Designing a minibinder against transcription elongation factor GreA

The binder covers a surface of GreA where prolines and other nonpolar side chains lie among exposed backbone groups and charged residues, spread over helices, strands and loops. This GreA is a transcription elongation factor from the Patescibacteria group, and the binder is a helical protein of 92 residues.

Target sequence: MEYLTPEGLEKIKKELDYLKNIKRREIAERLRQAISFGDLTENASYREAKEAQSFMEGKIAKLEDLLRNTSVQKKEKTGWVQIGSVVLVSSNSHKEKFEIVGANEGNPIERKISYNSPLGQMLLDKPEGAFVEIDTPSGKVKYKIIKID

Starting binder sequence: GRLPREFRAVYERIVMLILMNGNMMLVLEDLEEALLGEVEEPIVRRAARELFSFVRRRGDENPGLSNLELFRELRRRFREVYRRVEEEEAAQ

Predicted starting complex, target first:
């Protein structure tokens, strides 16, 4: 069972809607046009459209499976890190904010950490004042949780 | 020799994706071409592609492998991945 925020769920639903109601039709038209020119064995346009179809249908299946195995968790004010929390941490006087997001929504540039990731699991359920040690490419870093919003 | 800074940067980005996501395979497929497109040097790009292949293979071969275990394997092997590509280029 994977968890998403309401915002994360809406993004997946919008992507599925786009793939199913717009992209699928576009690829079907590309295939139809490629077939109209005849010889399919040497038709690069046909091969490219079939590859795009396969990729798209695979992505639709993965997202549908995600939705079937997903529960939505609303953020609650608990004093403990949870899905949806914005966590202020410090290490050696340097402070950073991380947002705990739903499954597979982690983004290092935006400082978003999926709850089910290694970093997310270490932060989840910790209170303000807790210390966590994180293994990074540059070595281990110790953070103190300063504030949970 | 020494690892190019571009290659080390790709390695570090892959590690951070592993550490910040639960299902790495779903995210990796969407981001591989974008990340490789940022690499200018052809031999580094080839080596970076081999890093992505290594991550994919380990995930496929070992479905129960945790992301932390994958990170540890990658940390152990990424230099060897680059060296192997470098040796292949030199043997042409």
């Amino acid at each position: 069972m994977e968890y998403l925020t309401p915002e994360g769920l809406e993004k997946i639903k919008k992507e599925l809607d786009y793939l199913k109601n717009i992209k699928r039709r576009e690829i079907a038209e590309r295939l139809r046009q490629a077939i109209s020119f005849g010889d399919l064995t040497e038709n690069a346009s046909y091969r490219e459209a079939k590859e795009a179809q396969s990729f798209m249908e695979g992505k639709i299946a993965k997202l549908e499976d995600l939705l079937r195995n997903t529960s939505v968790q609303k953020k609650e004010k608990t004093g403990w890190v949870q899905i949806g929390s914005v966590v202020l941490v410090s290490s050696n006087s340097h402070k950073e904010k991380f947002e705990i997001v739903g499954a597979n929504e982690g983004n290092p540039i935006e400082r978003k950490i999926s709850y089910n990731s290694p970093l997310g699991q270490m932060l989840l359920d910790k209170p303000e004042g807790a210390f966590v040690e994180i293994d990074t490419p540059s070595g281990k870093v110790k953070y103190k949780i300063i504030k949970i919003d | 020799g020494r690892l190019p800074r571009e290659f080390r940067a790709v390695y570090e980005r892959i590690v951070m994706l592993i550490l910040m996501n639960g299902n790495m395979m779903l995210v990796l497929e969407d981001l591989e071409e974008a990340l490789l497109g940022e690499v200018e040097e052809p031999i580094v790009r080839r080596a970076a592609r081999e890093l992505f292949s290594f991550v994919r293979r380990r995930g496929d071969e070992n479905p129960g492998l945790s992301n932390l275990e994958l990170f540890r394997e990658l940390r152990r092997r990424f230099r060897e991945v680059y060296r192997r590509v470098e040796e292949e280029e030199a043997a042409q």

At the start, the binder's first helix lies against target P108, P118 and P137. Its second helix meets target K59 and K62, and its fourth reaches target P118 and D135. Every structure and binding effect here is computed, not measured. Each variant makes one edit to the incumbent, the best binder so far.

1. After the edit L to Q at position 26, does predicted binding go down? Result: Yes, it goes down. Binder L26, in the second helix, rests against target K62, whose long side chain offers a hydrocarbon surface. With glutamine, the binder cannot be placed reliably, so its new contacts are unknown. The position probably prefers a nonpolar side chain, and leucine stays.

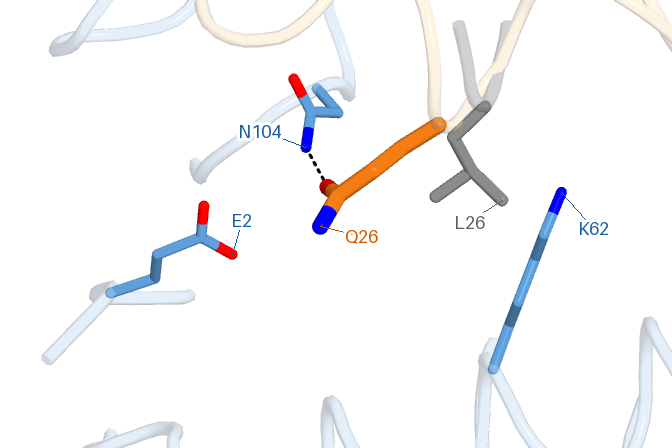
L to Q at position 26, with the old side chain in gray, the new one in orange, and target E2, K62 and N104 in blue. These views use one predicted model apiece and draw its polar contacts as dashes; the text counts only contacts that most of the models share.

2. Is the variant with G to L at position 59 predicted to hold the target as well as before? Result: Yes, and even better. Neither residue makes a stable target contact from this third-helix position. Elsewhere, binder M25 gains packing against target F55 and G58, and binder L26 against target L63. Salt bridges to target K59 and K62 disappear, as does a hydrogen bond to target N116. Leucine favors a helix more than glycine does, so it may help by steadying the fold. This variant becomes the incumbent.

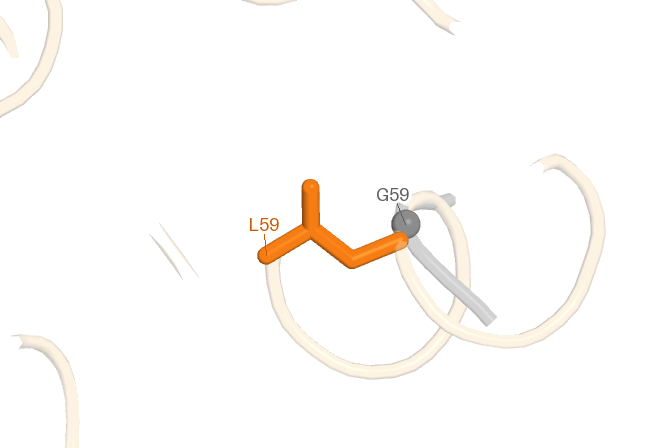
G to L at position 59, with the old binder overlaid on the new pose and no target residue near enough to draw.

3. Say we put P to D at position 63 into the binder. Gain, loss, or no real change in predicted binding? Result: No real change. This loop position has no lasting contact with the target as either residue. Binder N23 loses its backbone hydrogen bond to target N104, apparently at little cost. The incumbent keeps proline.

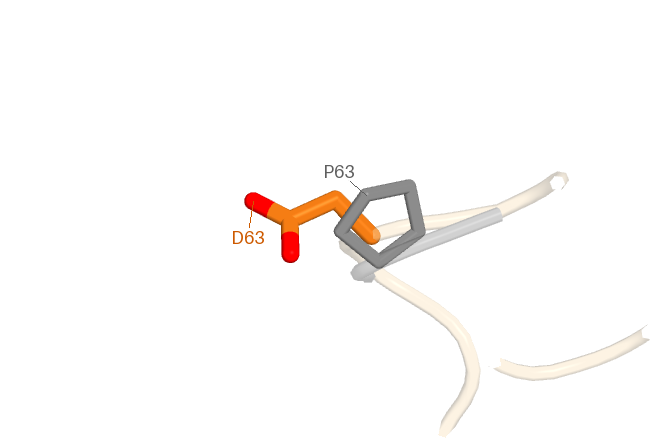
P to D at position 63, with the old binder overlaid on the new pose and no target residue within drawing range.

4. Does predicted binding fall after the edit L to Y at position 68? Result: Yes, it falls. Binder L68, in the fourth helix, sits against target P118. Tyrosine gives up that contact and only grazes target D135. A likely reading is that the long, rigid aromatic side chain cannot settle where leucine meets the proline ring. The edit is dropped.

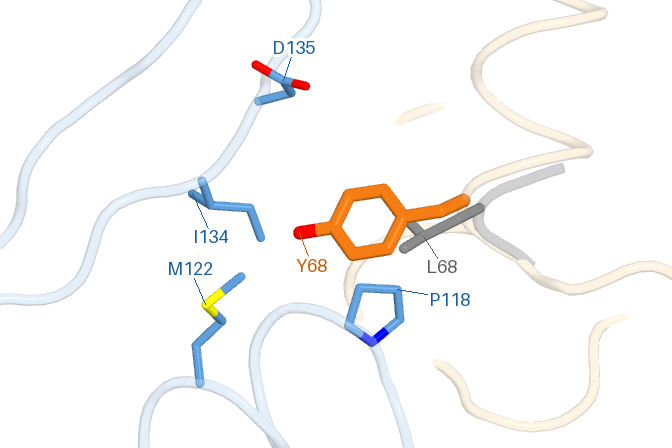
L to Y at position 68, beside target P118, M122, I134 and D135.

5. With R to G at position 75, is the binder expected to hold on as well as the incumbent? Result: No, it is expected to hold on less well. Binder R75 forms a salt bridge from the fourth helix to target D135, whereas glycine makes no persistent contact. Losing the charge pair is the simplest explanation, although glycine may also loosen the helix. Arginine stays.

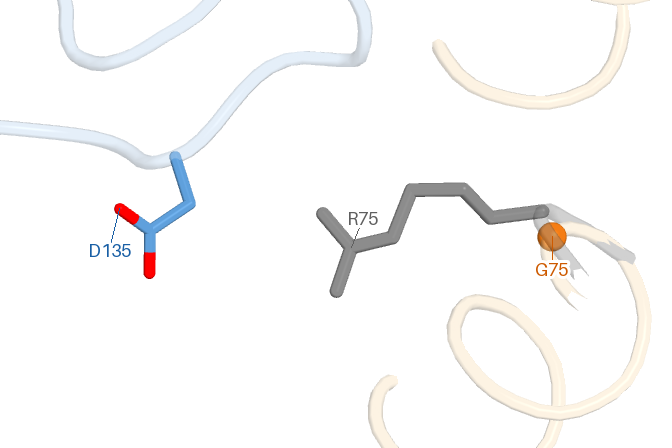
R to G at position 75, shown with target D135.

6. Suppose the binder carries R to K at position 56. Is the prediction a gain, a loss, or no real change? Result: No real change. Both residues lean on target F55 from the third helix, and binder E29 now touches that ring too. Lysine preserves the positive charge and a long hydrocarbon stem, which seems sufficient here. The incumbent stands.

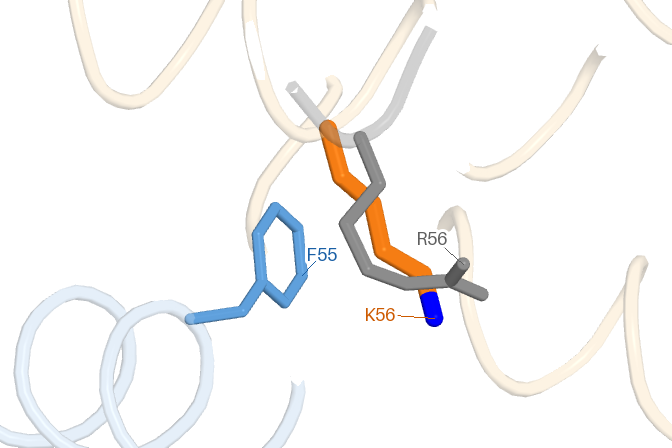
R to K at position 56, next to target F55.

7. After the edit N to Y at position 67, does modelled binding weaken? Result: No, it stays level. Tyrosine, like asparagine, contacts target P118 from the fourth helix. Binder Y11 and F71 gain contact with target P137, while binder E12 leaves it. Binder L19 also loses its packing against target P118, and binder N21 its hydrogen bond to target S114. These shifts may cancel out, and the edit is not kept.

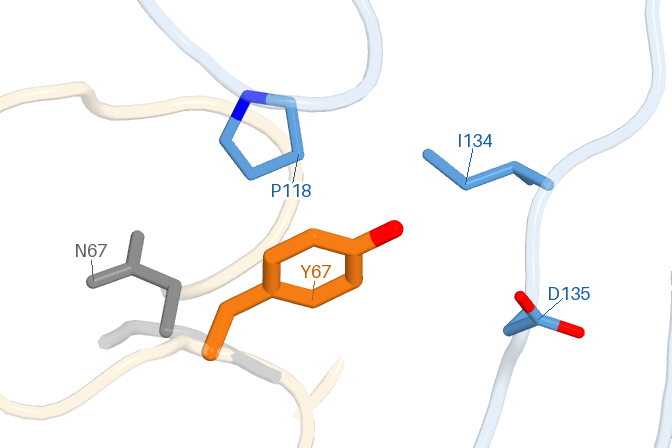
N to Y at position 67, near target P118, I134 and D135, with the old binder overlaid on the new pose.

8. Does the variant with N to W at position 23 keep its predicted hold on the target? Result: Yes, it holds about as well. Binder N23, in the loop after the first helix, makes a backbone hydrogen bond to target N104. Tryptophan instead spreads across target E2, K62, L66 and A103. The broader contact may only repay the lost bond, so covering more surface is no guarantee of improvement. Asparagine remains.

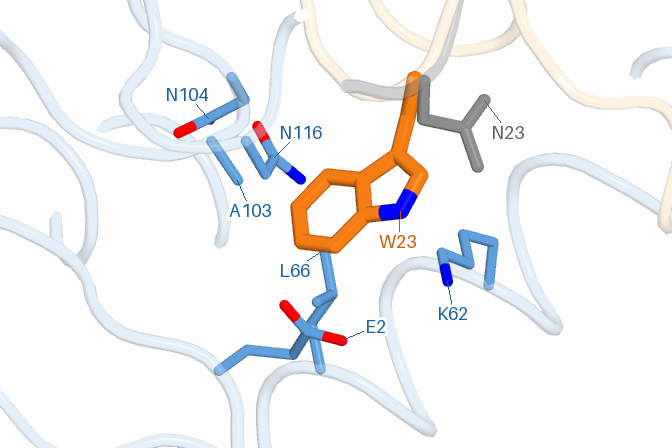
N to W at position 23, among target E2, K62, L66, A103, N104 and N116.

9. Say we introduce R to Y at position 75. Gain, loss, or no real change in computed binding? Result: A large loss. Tyrosine cannot reproduce the salt bridge from binder R75 to target D135, and the variant has no dependable bound arrangement to inspect. Since both tiny glycine and bulky tyrosine fare worse, the position probably depends on arginine's charge and reach. The incumbent is unchanged.

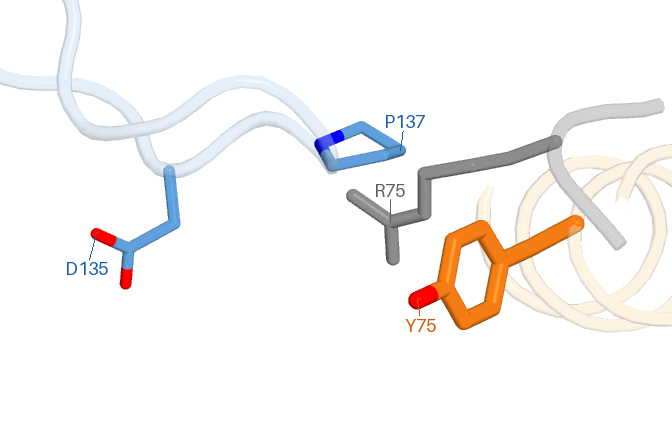
R to Y at position 75, shown with target D135 and P137.

10. Following the edit M to L at position 20, does predicted binding drop? Result: Yes, it drops. At the end of the first helix, binder M20 nestles against target F98, P108 and I113. Leucine keeps the latter two and the backbone hydrogen bonds to target S114, but exchanges target F98 for target L119. Binder M16 also loses contact with target P108. Methionine's longer, unbranched chain plausibly reaches into this nonpolar patch better, and it is retained.

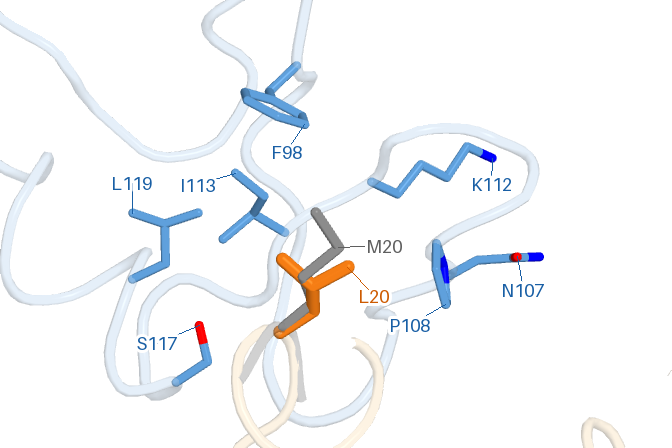
M to L at position 20, with target residues including F98, P108, I113 and L119.

11. Is the variant with V to G at position 15 expected to grip the target as well as before? Result: Yes, and better still. Binder V15, in the first helix, presses against target P137, which glycine hardly reaches. Binder Y11 and F71 now meet that proline and binder M20 adds contact with target R111, though binder N23 loses its bond to target N104. Removing the side chain may let the proline settle against the aromatic rings, outweighing glycine's usual cost in a helix. This variant becomes the incumbent.

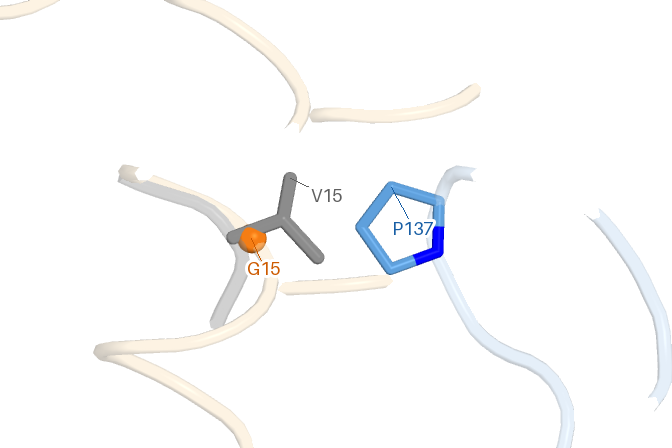
V to G at position 15, beside target P137.

12. Suppose we make the edit L to N at position 17. Gain, loss, or no real change in predicted binding? Result: Gain. Both residues touch target P108 from the first helix. The differences lie nearby: binder R13 meets target I109, binder L19 meets target T136, and binder N23 recovers its backbone hydrogen bond to target N104. The smaller, polar residue may allow the helix to seat better, though its own contact does not explain the gain. The edit joins the incumbent.

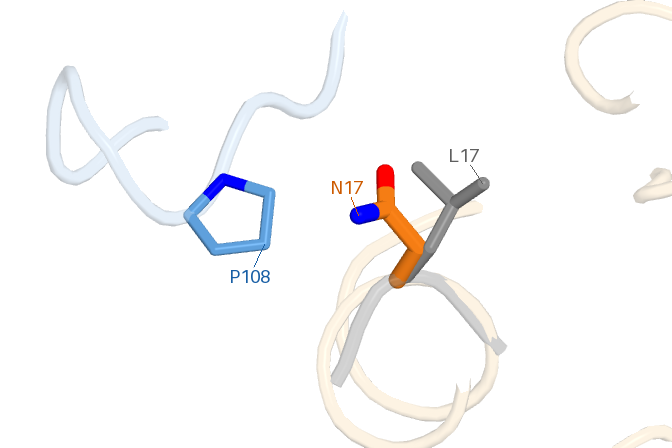
L to N at position 17, near target P108, with the old binder overlaid on the new pose.

13. After the edit M to W at position 16, does computed binding decline? Result: No, it stays level. Binder M16, in the first helix, touches target P108 and P137. Tryptophan keeps both and adds target T136. Binder Y11 gains a hydrogen bond to the backbone of target P137, while binder M25 parts from target G58. The large ring appears to fit without a net benefit, so methionine stays.

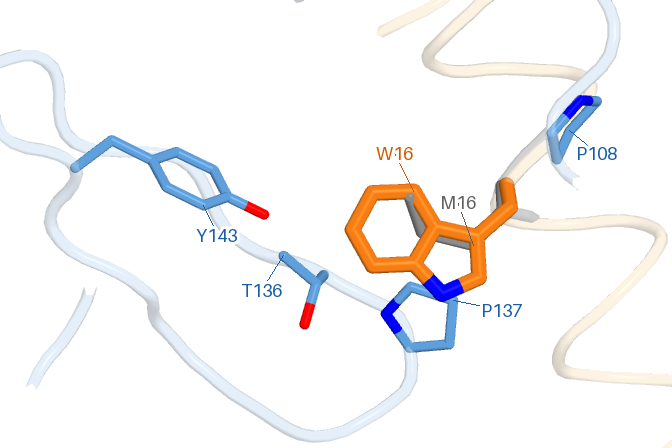
M to W at position 16, among target P108, T136, P137 and Y143.

14. With F to L at position 71, is the binder predicted to hold on as firmly as before? Result: Yes, about as firmly. Binder F71, in the fourth helix, lies along target D135, T136 and P137, of which leucine reaches only the proline. Hydrogen bonds appear from binder Y11 to the backbone of target P137, from binder E12 to target S138, and between binder M20 and target S114. They may offset the reduced packing. The incumbent keeps phenylalanine.

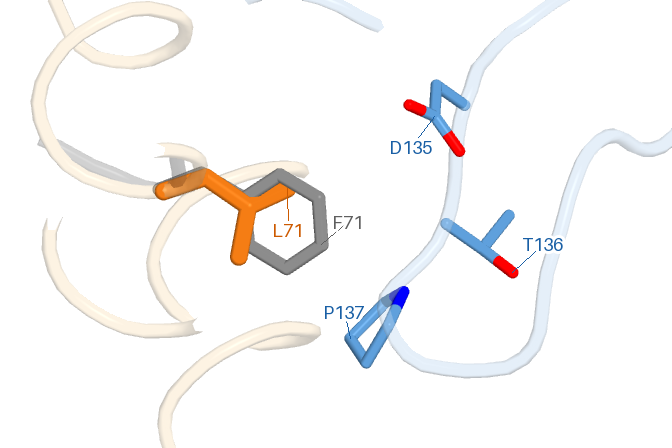
F to L at position 71, alongside target D135, T136 and P137.

15. Say we build R to Y at position 57 into the binder. Gain, loss, or no real change in modelled binding? Result: No real change. Binder R57, in the third helix, only brushes target E51, and tyrosine finds no regular partner. Binder E12 gains a hydrogen bond to target S138. Despite the opposite charges, the glancing arginine contact seems to contribute little. The edit is set aside.

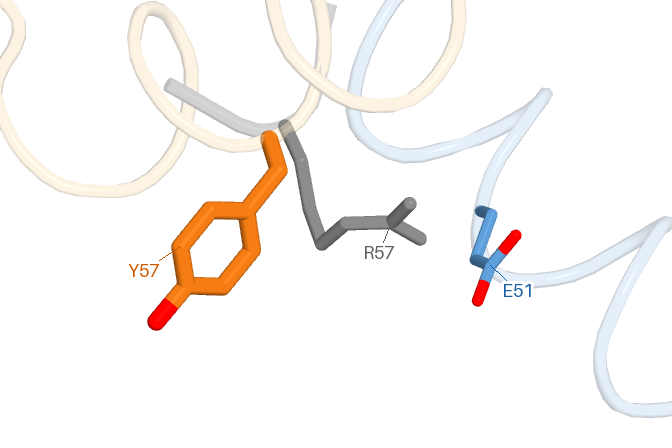
R to Y at position 57, shown with target E51.

16. Does predicted binding go down after the edit M to R at position 25? Result: No, it stays level. Binder M25, in the second helix, lies against target F55 and G58, while arginine maintains neither contact. Nothing new appears in compensation, so the contacts do not explain the tolerance, and this packing may simply be dispensable. The incumbent stands.

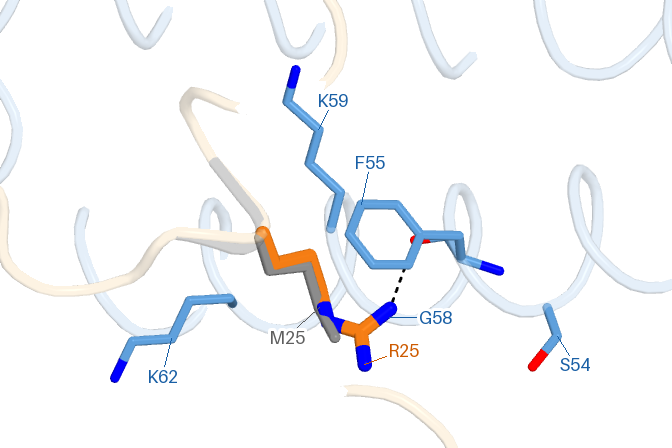
M to R at position 25, near target S54, F55, G58, K59 and K62.

17. Is the variant with M to N at position 16 expected to hold the target as well as the incumbent? Result: Yes, about as well. Asparagine still touches target P108 and P137. Binder E12 gains a hydrogen bond to target S138 and binder M20 reaches target L119, while binder L59 loses a contact it makes with target F55 in the incumbent. With methionine, tryptophan and asparagine faring alike, this first-helix position appears undemanding about size and polarity. Methionine is kept.

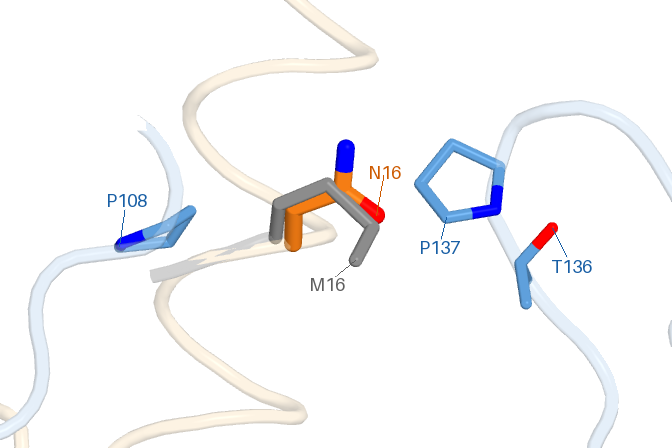
M to N at position 16, beside target P108, T136 and P137.

The best design overall carries G to L at position 59, V to G at position 15 and L to N at position 17. Its predicted binding is far better than that of the start, and its interface is modelled with confidence.

Final binder sequence: GRLPREFRAVYERIGMNILMNGNMMLVLEDLEEALLGEVEEPIVRRAARELFSFVRRRLDENPGLSNLELFRELRRRFREVYRRVEEEEAAQ

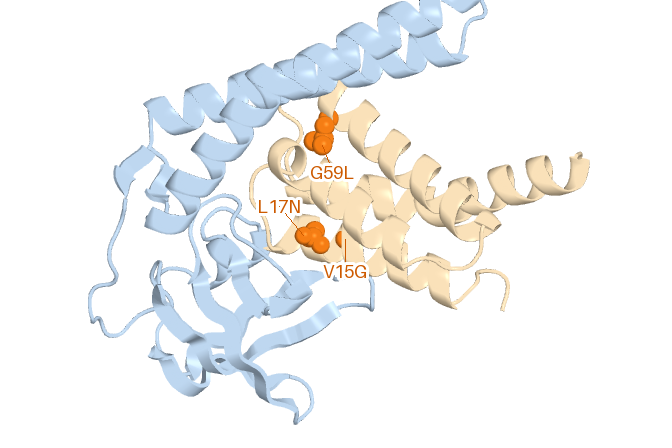
The whole final complex, with the target in pale blue, the binder in pale orange and the side chains that differ from the start as orange spheres.

The predictions favor a binder anchored by the end of its first helix. There, binder M20 reaches target F98, P108, R111 and I113, and methionine suits the site better than branched leucine. The backbones of binder L19 and M20 hydrogen-bond to target L119 and S114 respectively, and binder N21 bonds to target G106 and S114, although positions 19 and 21 are untested by edits.

Around this anchor, the predictions favor arginine at binder position 75 to pair with target D135, leucine at 68 against target P118, and leucine at 26, which finally rests against target K59, L63 and N104. They also favor glycine at binder position 15, apparently to leave room for target P137, asparagine at 17 beside target P108, and a helix-forming leucine at 59 near target F55.

Binder positions 16, 23, 25, 56, 57, 63, 67 and 71 accept the replacements tried, with no clear predicted reward for added bulk. The predictions argue against removing the positive charge at binder position 75, putting polar glutamine at 26, placing bulky tyrosine at 68, or shortening methionine to leucine at 20.